Designing a nanobody against an iron-sulfur cluster assembly accessory protein

The target is an iron-sulfur cluster assembly accessory protein from Bacteroidota, or possibly one domain of it. The binding site is mostly beta strand, bordered by loops and a stretch of helix. No binder here was made or tested, so all structures and outcomes are computed predictions.

Target sequence: MLLKPVSITTTAIAAIKEIMSSKEIPDDYGLRIGLENMGASCGSTQYVLGFDKKADNDLAYEVDEVPVYIKKSEVLHVTGLKLDHITKGEVSGFSFEKEDN

Starting nanobody sequence: QVQLVESGGGSVQAGGSLRLSCAASGRSVSDLTIAWFRQAPGKERENVAVIRWLRGNPYYAESVKGRFTISRDNAKNTVYLQMNSLKPEDTAVYYCAAVDDYRPGVGRPEDYDYWGQGTQVTVSS

Computed backbone of the complex, before any changes:
């Protein structure tokens, strides 16, 4: 059975659907999860979250009818992450955490 | 269409401070990912700082962490780069760049659709 490299909580997927509707994200877009090297060397890597079209080099799966795209070369780096949406008082946002066993 | 106008550049002695402004028109800065890039003579354009709506925390290049702060003022539709403890190595043309807030890749100049004209920052020792 294929594993979904990144788990997405119920609160996160609901927030993603709301964003897709409110920002009118195109129907052929899915959720992009990946890495971005923001510096000149490999030491400045951040997790990214956004929306774009599936590319030929993507691993693709669905979470609650939302397509999820991860560049194949980055799958090992993001495997085991949990994407959550946290609201504390007036502050809300998405977070990535490595899952513990 | 988005237009970006930088201001606040100039000459300052090492240890000084400057605040760059990037005034946007055409769209709200709250709907954009906005970055500062800089280019020193003979060098490649490099990412300095990025502010994005999907993530709470801005990104900073290692060379500027703790010294530079990127921020947004939605009422003025403007993004700022506060530059403190300036060094001669910070001398460059600074560019403001923008792209749709849902764009996942934001680290490279080719990730951005809209660019300002640039503003010169010169830090003398």
């Amino acid at each position: 059975m294929l594993l979904k490299p990144v788990s997405i909580t119920t609160t996160a997927i609901a927030a993603i659907k709301e964003i897709m509707s409110s920002k009118e994200i195109p129907d052929d877009y899915g959720l992009r999860i990946g890495l971005e090297n923001m510096g000149a060397s490999c030491g400045s890597t951040q997790y990214v979250l956004g929306f774009d079209k599936k590319a030929d080099n993507d691993l693709a799966y669905e979470v609650d009818e939302v397509p999820v795209y991860i560049k194949k070369s980055e799958v090992l780096h993001v495997t085991g992450l949990k994407l959550d949406h946290i609201t504390k008082g007036e502050v809300s946002g998405f977070s990535f955490e490595k899952e513990d066993n | 269409q988005v237009q970006l106008v930088e201001s606040g550049g100039g000459s300052v002695q090492a240890g000084g401070s400057l605040r760059l402004s990037c005034a946007a028109s055409g769209r709200s800065v709250s709907d954009l990912t906005i970055a500062w890039f800089r280019q020193a003579p003979g060098k490649e354009r490099e990412n300095v700082a990025v502010i994005r709506w999907l993530r709470g925390n801005p990104y900073y290049a290692e060379s500027v962490k703790g010294r530079f702060t990127i921020s947004r003022d939605n009422a003025k539709n403007t993004v700022y780069l506060q530059m403190n403890s300036l060094k001669p190595e910070d001398t460059a043309v600074y560019y403001c760049a923008a792209v749709d807030d849902y764009r996942p890749g934001v680290g490279r100049p080719e990730d951005y659709d809209y660019w300002g004209q640039g503003t010169q920052v010169t830090v003398s020792s």

Numbering is sequential along each chain and follows no antibody scheme. The starting design, our first running best, meets the target mainly through its CDR2 and CDR3 loops, with a salt bridge from Asp31 in CDR1 to the target's Lys23. Every replacement is in the binder and is made on the running best.

Consider R55D, Y59K and D101N together. Relative to the running best, predicted affinity is lowered. Binder Arg55 and Tyr59, in CDR2, had hydrogen-bonded to the backbone of target Tyr47 and Met38 respectively, and Asp101, in CDR3, had formed a salt bridge with target Lys23. The variant has no reliable placement on the target, and with every replacement altering charge, none can be singled out.

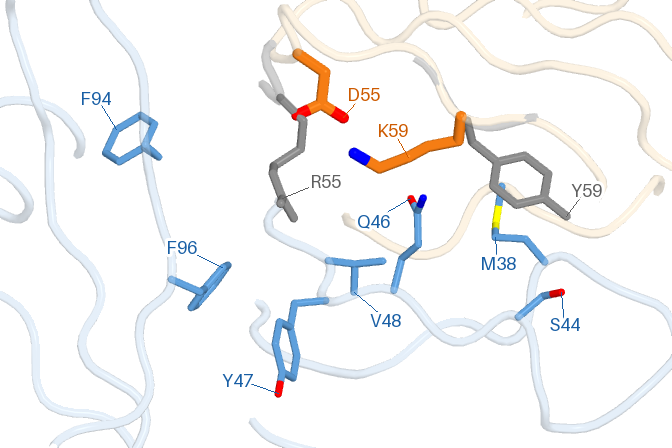
Y59K and R55D overlaid on the earlier pose near target Met38, Gln46 and Tyr47, with old side chains gray, new ones orange and target residues blue. Here and below, any dashes link polar atoms that lie close in one sampled model; the text follows the consensus of the predictions, so the two can differ.

Scoring of R52L places its predicted binding below the running best. Binder Arg52, in CDR2, only grazed target Leu49, yet with leucine there the model finds no convincing arrangement. So faint a contact does not explain the loss.

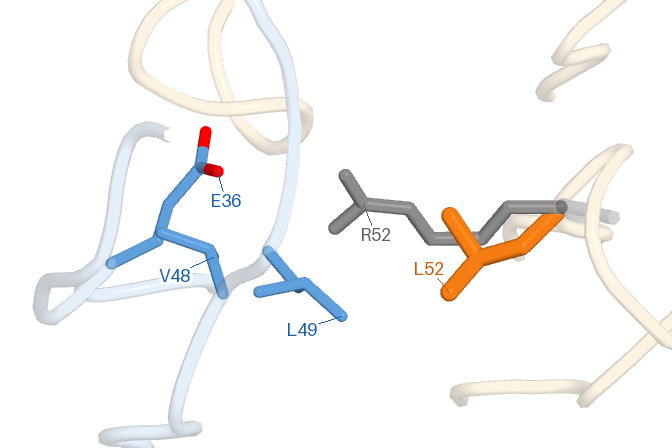
R52L overlaid on the earlier pose, beside target Glu36, Val48 and Leu49.

Here is the call for R108N: predicted binding is down. Binder Arg108, in CDR3, made only marginal contact with target Glu36, and the variant docks uncertainly. Its positive charge may have helped near that acid, but this is a guess.

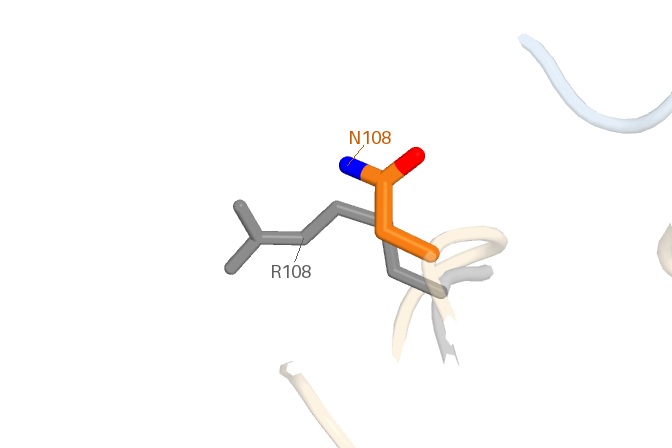
R108N, with no target residue close enough to be drawn.

In this model, R52F, Y102L and G107K appear to leave the binder worse at binding the target. In CDR3, Tyr102 had rested on target Ile25, Tyr29 and Phe51, and the backbone of Gly107 had hydrogen-bonded to target Glu36. The new complex is too uncertain to interpret, and the starting design stays.

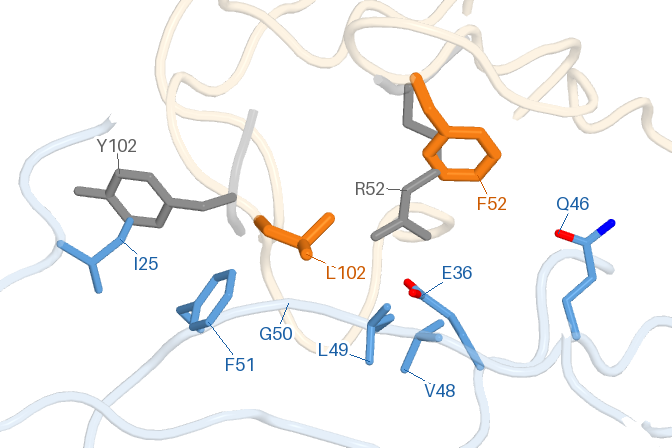
Y102L and R52F overlaid on the earlier pose, near target Ile25, Leu49 and Phe51.

Bearing the G105T replacement, the binder is predicted to bind more strongly. Gly105, in CDR3, scarcely reached target Glu36, whereas threonine packs against it. Adding a side chain probably fills empty space, and may also steady the loop. This variant becomes the running best.

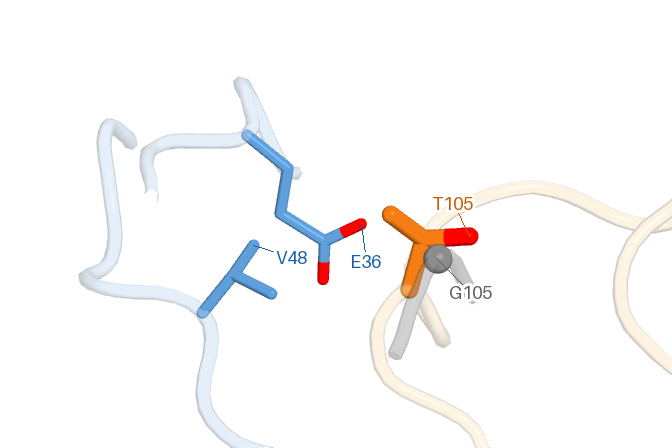
G105T beside target Glu36 and Val48.

Consider Y102D. Predicted affinity falls sharply, and no dependable pose remains. Binder Tyr102 lay against target Ile25 and Phe51, its backbone hydrogen-bonded to that of Phe51. A charged group is costly to strip of water, so aspartate probably suits this nonpolar patch poorly.

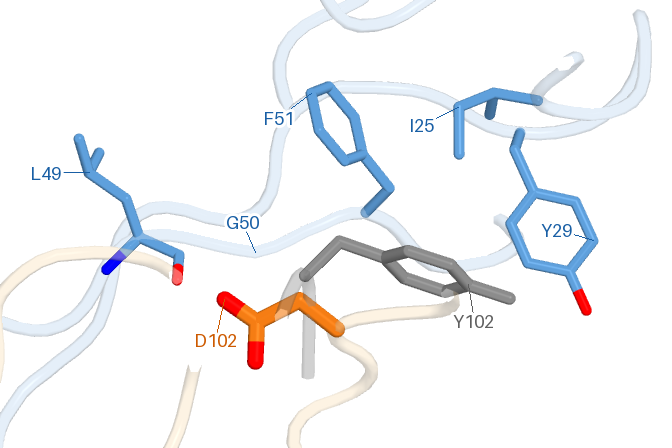
Y102D near target Ile25, Tyr29 and Phe51.

Scoring of D31T, D101Q and Y102I puts predicted binding far below the running best. Binder Asp31 and Asp101 both formed salt bridges with target Lys23, which neutral side chains cannot do. Isoleucine keeps position 102 nonpolar but changes its shape. Without a trustworthy pose, these effects cannot be separated.

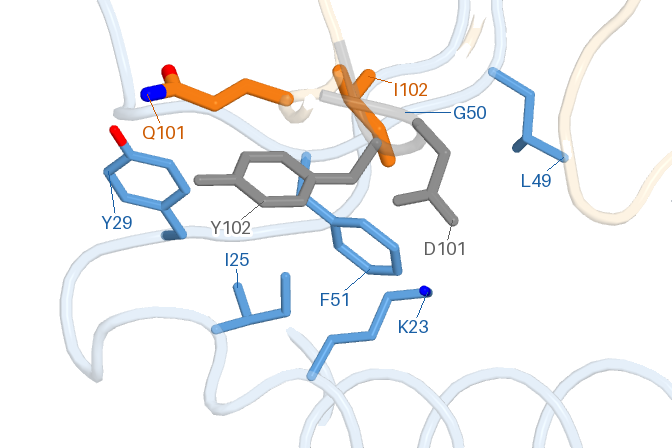
Y102I and D101Q overlaid on the earlier pose, near target Lys23, Ile25 and Phe51.

Here is the call for L54M, Y102R and G107N: predicted binding is far down. Binder Leu54, in CDR2, had packed on target Phe94 and paired with its backbone. The variant has no settled position. Arginine again brings charge to the patch under position 102, a plausible cause, though its companions may contribute.

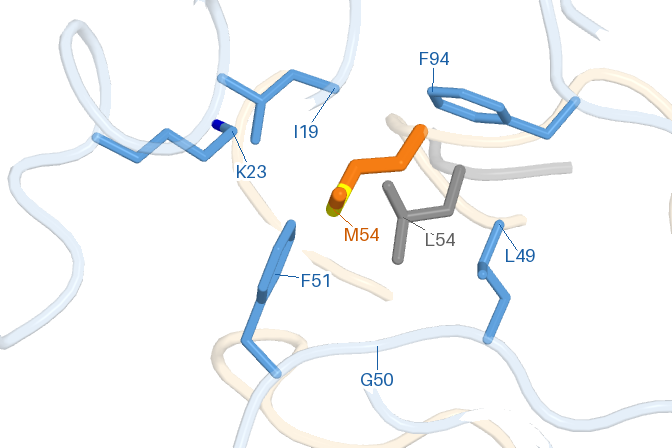
L54M overlaid on the earlier pose, among target Ile19, Leu49, Phe51 and Phe94.

In this model, Y102M, T105N and V106H appear to leave the binder much worse at binding. These CDR3 positions had covered target Ile25 and Phe51, Glu36, and Met38 respectively. Both ends of that contact surface change at once, and the model cannot place the result with confidence.

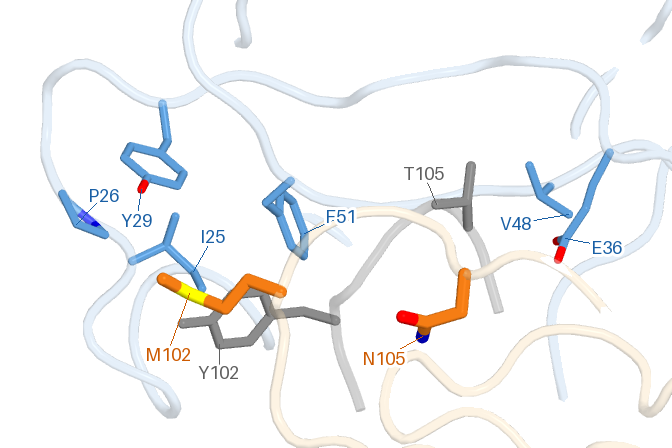
Y102M and T105N near target Ile25, Glu36 and Phe51.

Bearing R55L, T105Y and G107S, the binder is expected to bind more strongly. Binder Leu55 gives up arginine's hydrogen bond to the target Tyr47 backbone and packs on target Leu49 and Phe94, a natural match for a nonpolar side chain. Tyr105 extends beyond target Glu36 to Arg32 and Val48. Ser107 keeps the backbone bond to Glu36, packs on Glu36 and Met38, and hydrogen-bonds to the target Asn37 backbone. All three are carried forward, sharing the credit.

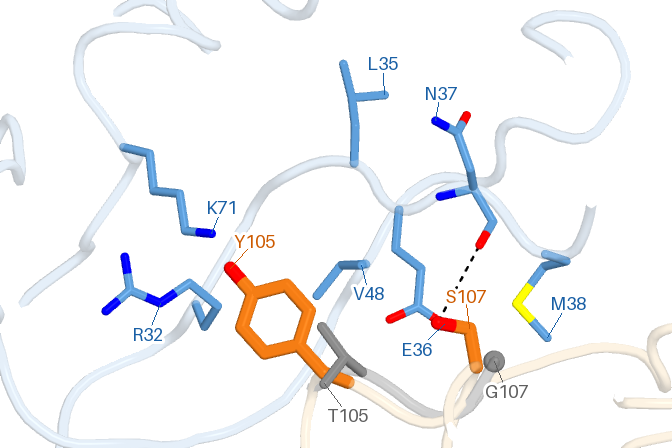
T105Y and G107S near target Arg32, Glu36, Asn37, Met38 and Val48.

Consider G56I. Relative to the running best, predicted affinity is raised. Gly56, in CDR2, had no lasting target contact. Isoleucine lies across target Ile86, Lys88, Val91, Ser92 and Gly93, and its backbone pairs with target Phe94. The newly covered surface seems to outweigh the loss of binder Tyr59's hydrogen bond to target Met38. Ile56 is kept.

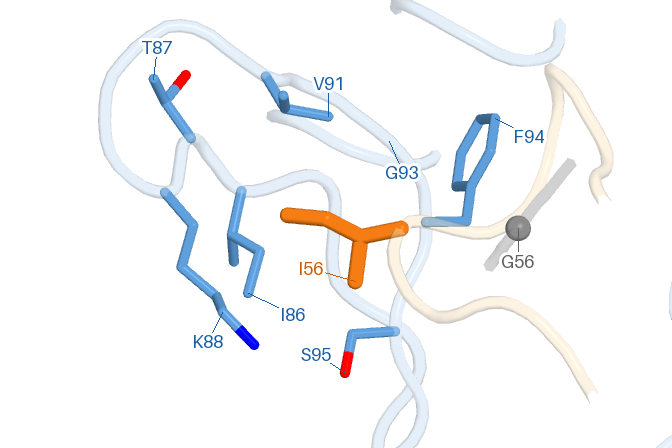
G56I among target Ile86, Lys88, Val91, Gly93 and Phe94.

Scoring of N57R leaves predicted binding about level with the running best. Binder Asn57, in CDR2, only brushed target Lys88, and arginine holds no steady contact, unsurprising beside another positive charge. Binder Tyr59 gains packing on target Ser44, to no evident benefit. Asn57 stays.

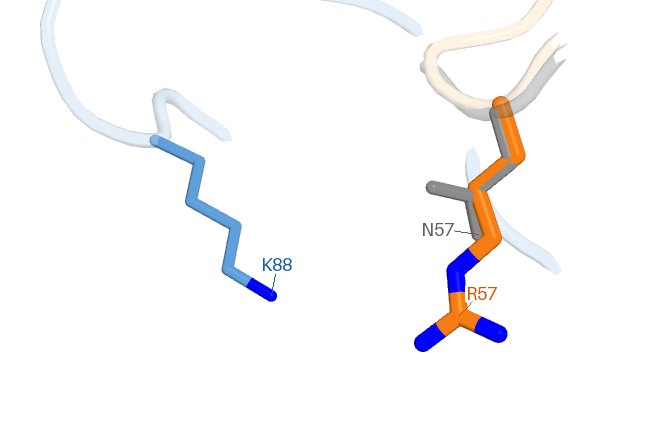
N57R beside target Lys88.

Here is the call for the reversions L55R, I56G and S107G: predicted binding is roughly flat. Gly56 loses most of isoleucine's contact, Gly107 keeps only its backbone bond to target Glu36, and binder Asp101 leaves target Lys23. Arg55, however, hydrogen-bonds to the backbone of target Tyr47 and Phe94 while packing on Leu49 and Phe96. That may compensate, suggesting more than one way to cover this surface. The running best is unchanged.

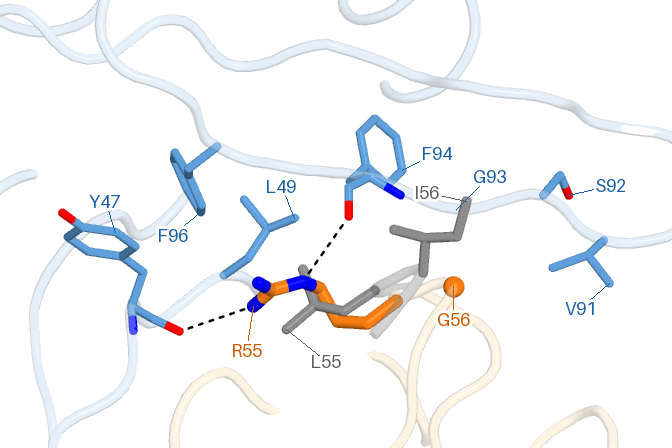
I56G and L55R near target Tyr47, Leu49, Val91, Phe94 and Phe96.

In this model, P104S appears to leave the binder worse at binding. Pro104, in CDR3, packed on target Arg32, Gly50, Phe51 and Asp52. Serine keeps the Arg32 packing and hydrogen-bonds to Asp52 and the Phe51 backbone. Elsewhere, binder Arg52 gains a salt bridge to target Glu36, while Asp101 loses its own to target Lys23. The new polar bonds apparently do not repay proline's fit and rigidity.

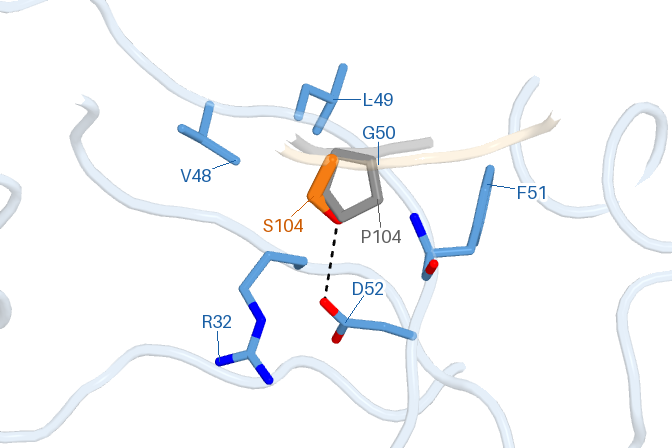
P104S among target Arg32, Gly50, Phe51 and Asp52.

Bearing R52L, V99T and Y102P, the binder is predicted to bind more strongly. Leu52 trades a hydrogen bond to the target Leu49 backbone for packing on target Val48, and Thr99 stays clear of the target, as valine did. Pro102 preserves tyrosine's packing on target Ile25 and Phe51 and its backbone bond, so an aromatic ring is not essential. Binder Trp53 gains target Phe51 and Leu54 gains target Ile19 and Leu49, although the Asp101 salt bridge goes. All three are carried forward. R52L lowered predicted binding on its own earlier, so either its surroundings now suit it or its companions offset it.

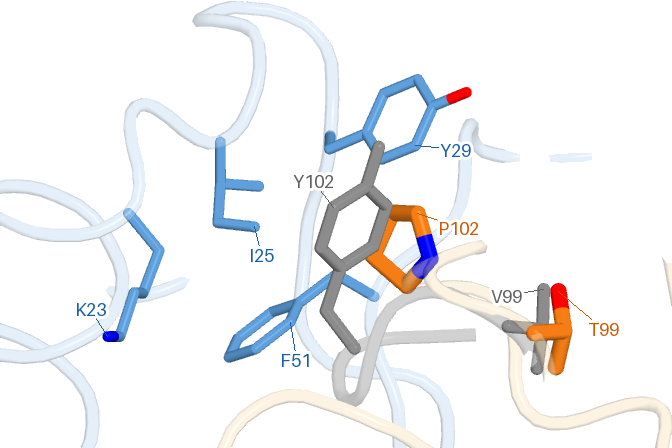
Y102P and V99T, with target Lys23, Ile25, Tyr29 and Phe51.

Consider S107G alone. Predicted affinity is neither clearly raised nor lowered. Serine's side-chain hydrogen bond to target Glu36 disappears, as does binder Val106's packing there, but the backbone bond persists. The hydroxyl therefore seems to add little. Ser107 remains in the running best.

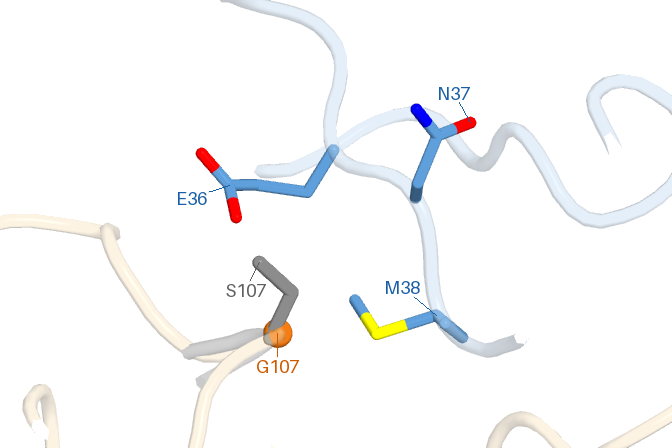
S107G beside target Glu36, Asn37 and Met38.

Scoring of N57Q, R103P and P104L places predicted binding far below the running best, with no credible pose. Binder Asn57 had hydrogen-bonded to target Lys88, Arg103 had paired with the target Phe51 backbone, and Pro104 had packed on target Arg32, Val48, Leu49 and Gly50. Proline lacks an amide hydrogen, so moving it to 103 could break the pairing and reshape CDR3, though this is not isolated.

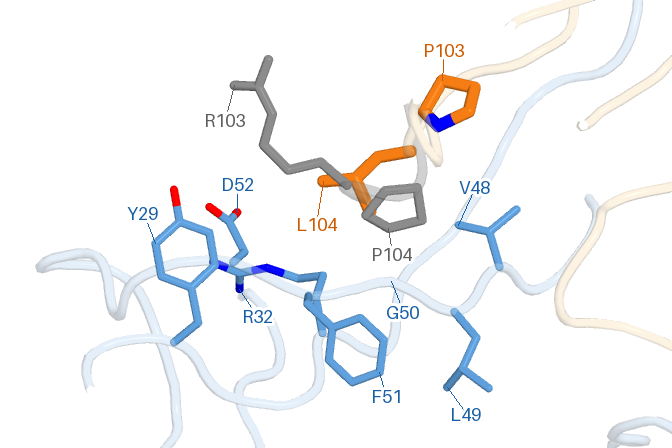
P104L and R103P near target Arg32, Gly50, Phe51 and Asp52.

Here is the call for L54V: predicted binding is down. Valine keeps the backbone bond to target Phe94 and the packing on Leu49 and Phe94, but loses Ile19, Gly50 and Phe51. Being a carbon shorter than leucine, it probably leaves this hydrophobic pocket underfilled.

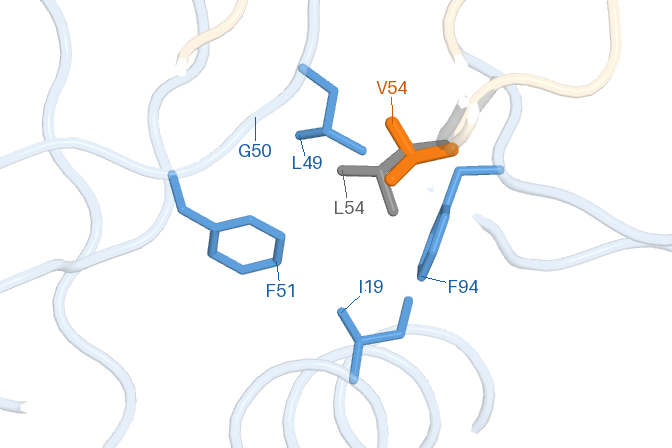
L54V among target Ile19, Leu49, Gly50, Phe51 and Phe94.

In this model, Y59R, P102L and R103L appear to leave the binder much worse at binding. Arg59 gains a salt bridge to target Glu36 but loses tyrosine's packing and hydrogen bond at target Tyr47. Leu102 shifts from target Ile25 toward Lys23, and Leu103 loses the backbone pairing with target Phe51. Binder Val50, Leu52 and Trp53 also shed packing. Neither the salt bridge nor binder Tyr105's new contacts with target Glu36 and Val48 seem to cover such widespread loosening.

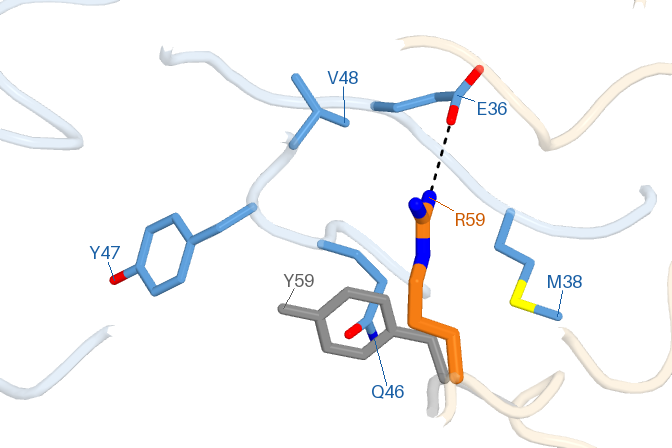
Y59R near target Glu36, Met38, Gln46 and Tyr47.

The best design overall carries R52L, R55L, G56I, V99T, Y102P, G105Y and G107S. It is predicted to bind far better than the start, with a confidently modelled interface.

Final sequence: QVQLVESGGGSVQAGGSLRLSCAASGRSVSDLTIAWFRQAPGKERENVAVILWLLINPYYAESVKGRFTISRDNAKNTVYLQMNSLKPEDTAVYYCAATDDPRPYVSRPEDYDYWGQGTQVTVSS

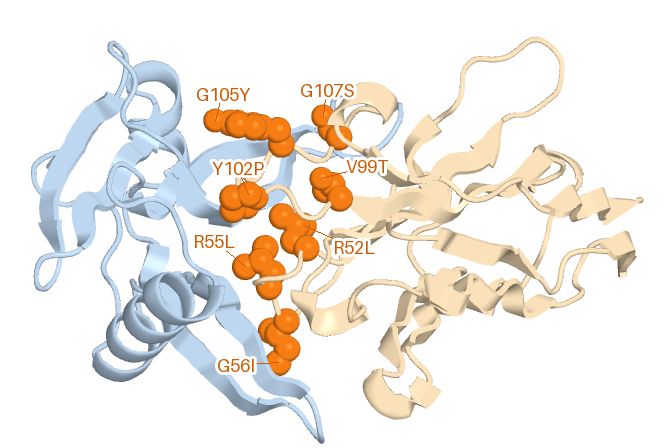
The whole final complex, with the target pale blue, the binder pale orange and side chains that differ from the start as orange spheres.

What this target wants, as the predictions have it, is close nonpolar packing supported by backbone hydrogen bonds. In CDR2, they favor leucine over valine at 54, reaching target Ile19 and Phe51, and isoleucine at 56 along the strand leading to target Phe94. Binder Trp53 and Tyr59 extend this surface, and either leucine or arginine can serve at 55, depending on its neighbors.

In CDR3, the predictions favor tyrosine or proline at 102 against target Ile25 and Phe51, a residue at 103 that keeps the backbone pairing with Phe51, and proline at 104. Position 105 does better with a side chain, and Tyr105 ends up hydrogen-bonded to target Asp52. Serine or glycine suffices at 107, where the backbone meets target Glu36. Binder Asp31 keeps its salt bridge to target Lys23, while that of Asp101 appears dispensable.

The predictions argue against charge at 102, shortening Leu54, and trading Pro104's packing for polar bonds. Being nonpolar is no guarantee at 102, since every variant with leucine, isoleucine or methionine there fares worse, though always alongside other replacements. They also favor caution with lightly contacting residues such as binder Arg108, whose replacement can cost more than the contacts suggest.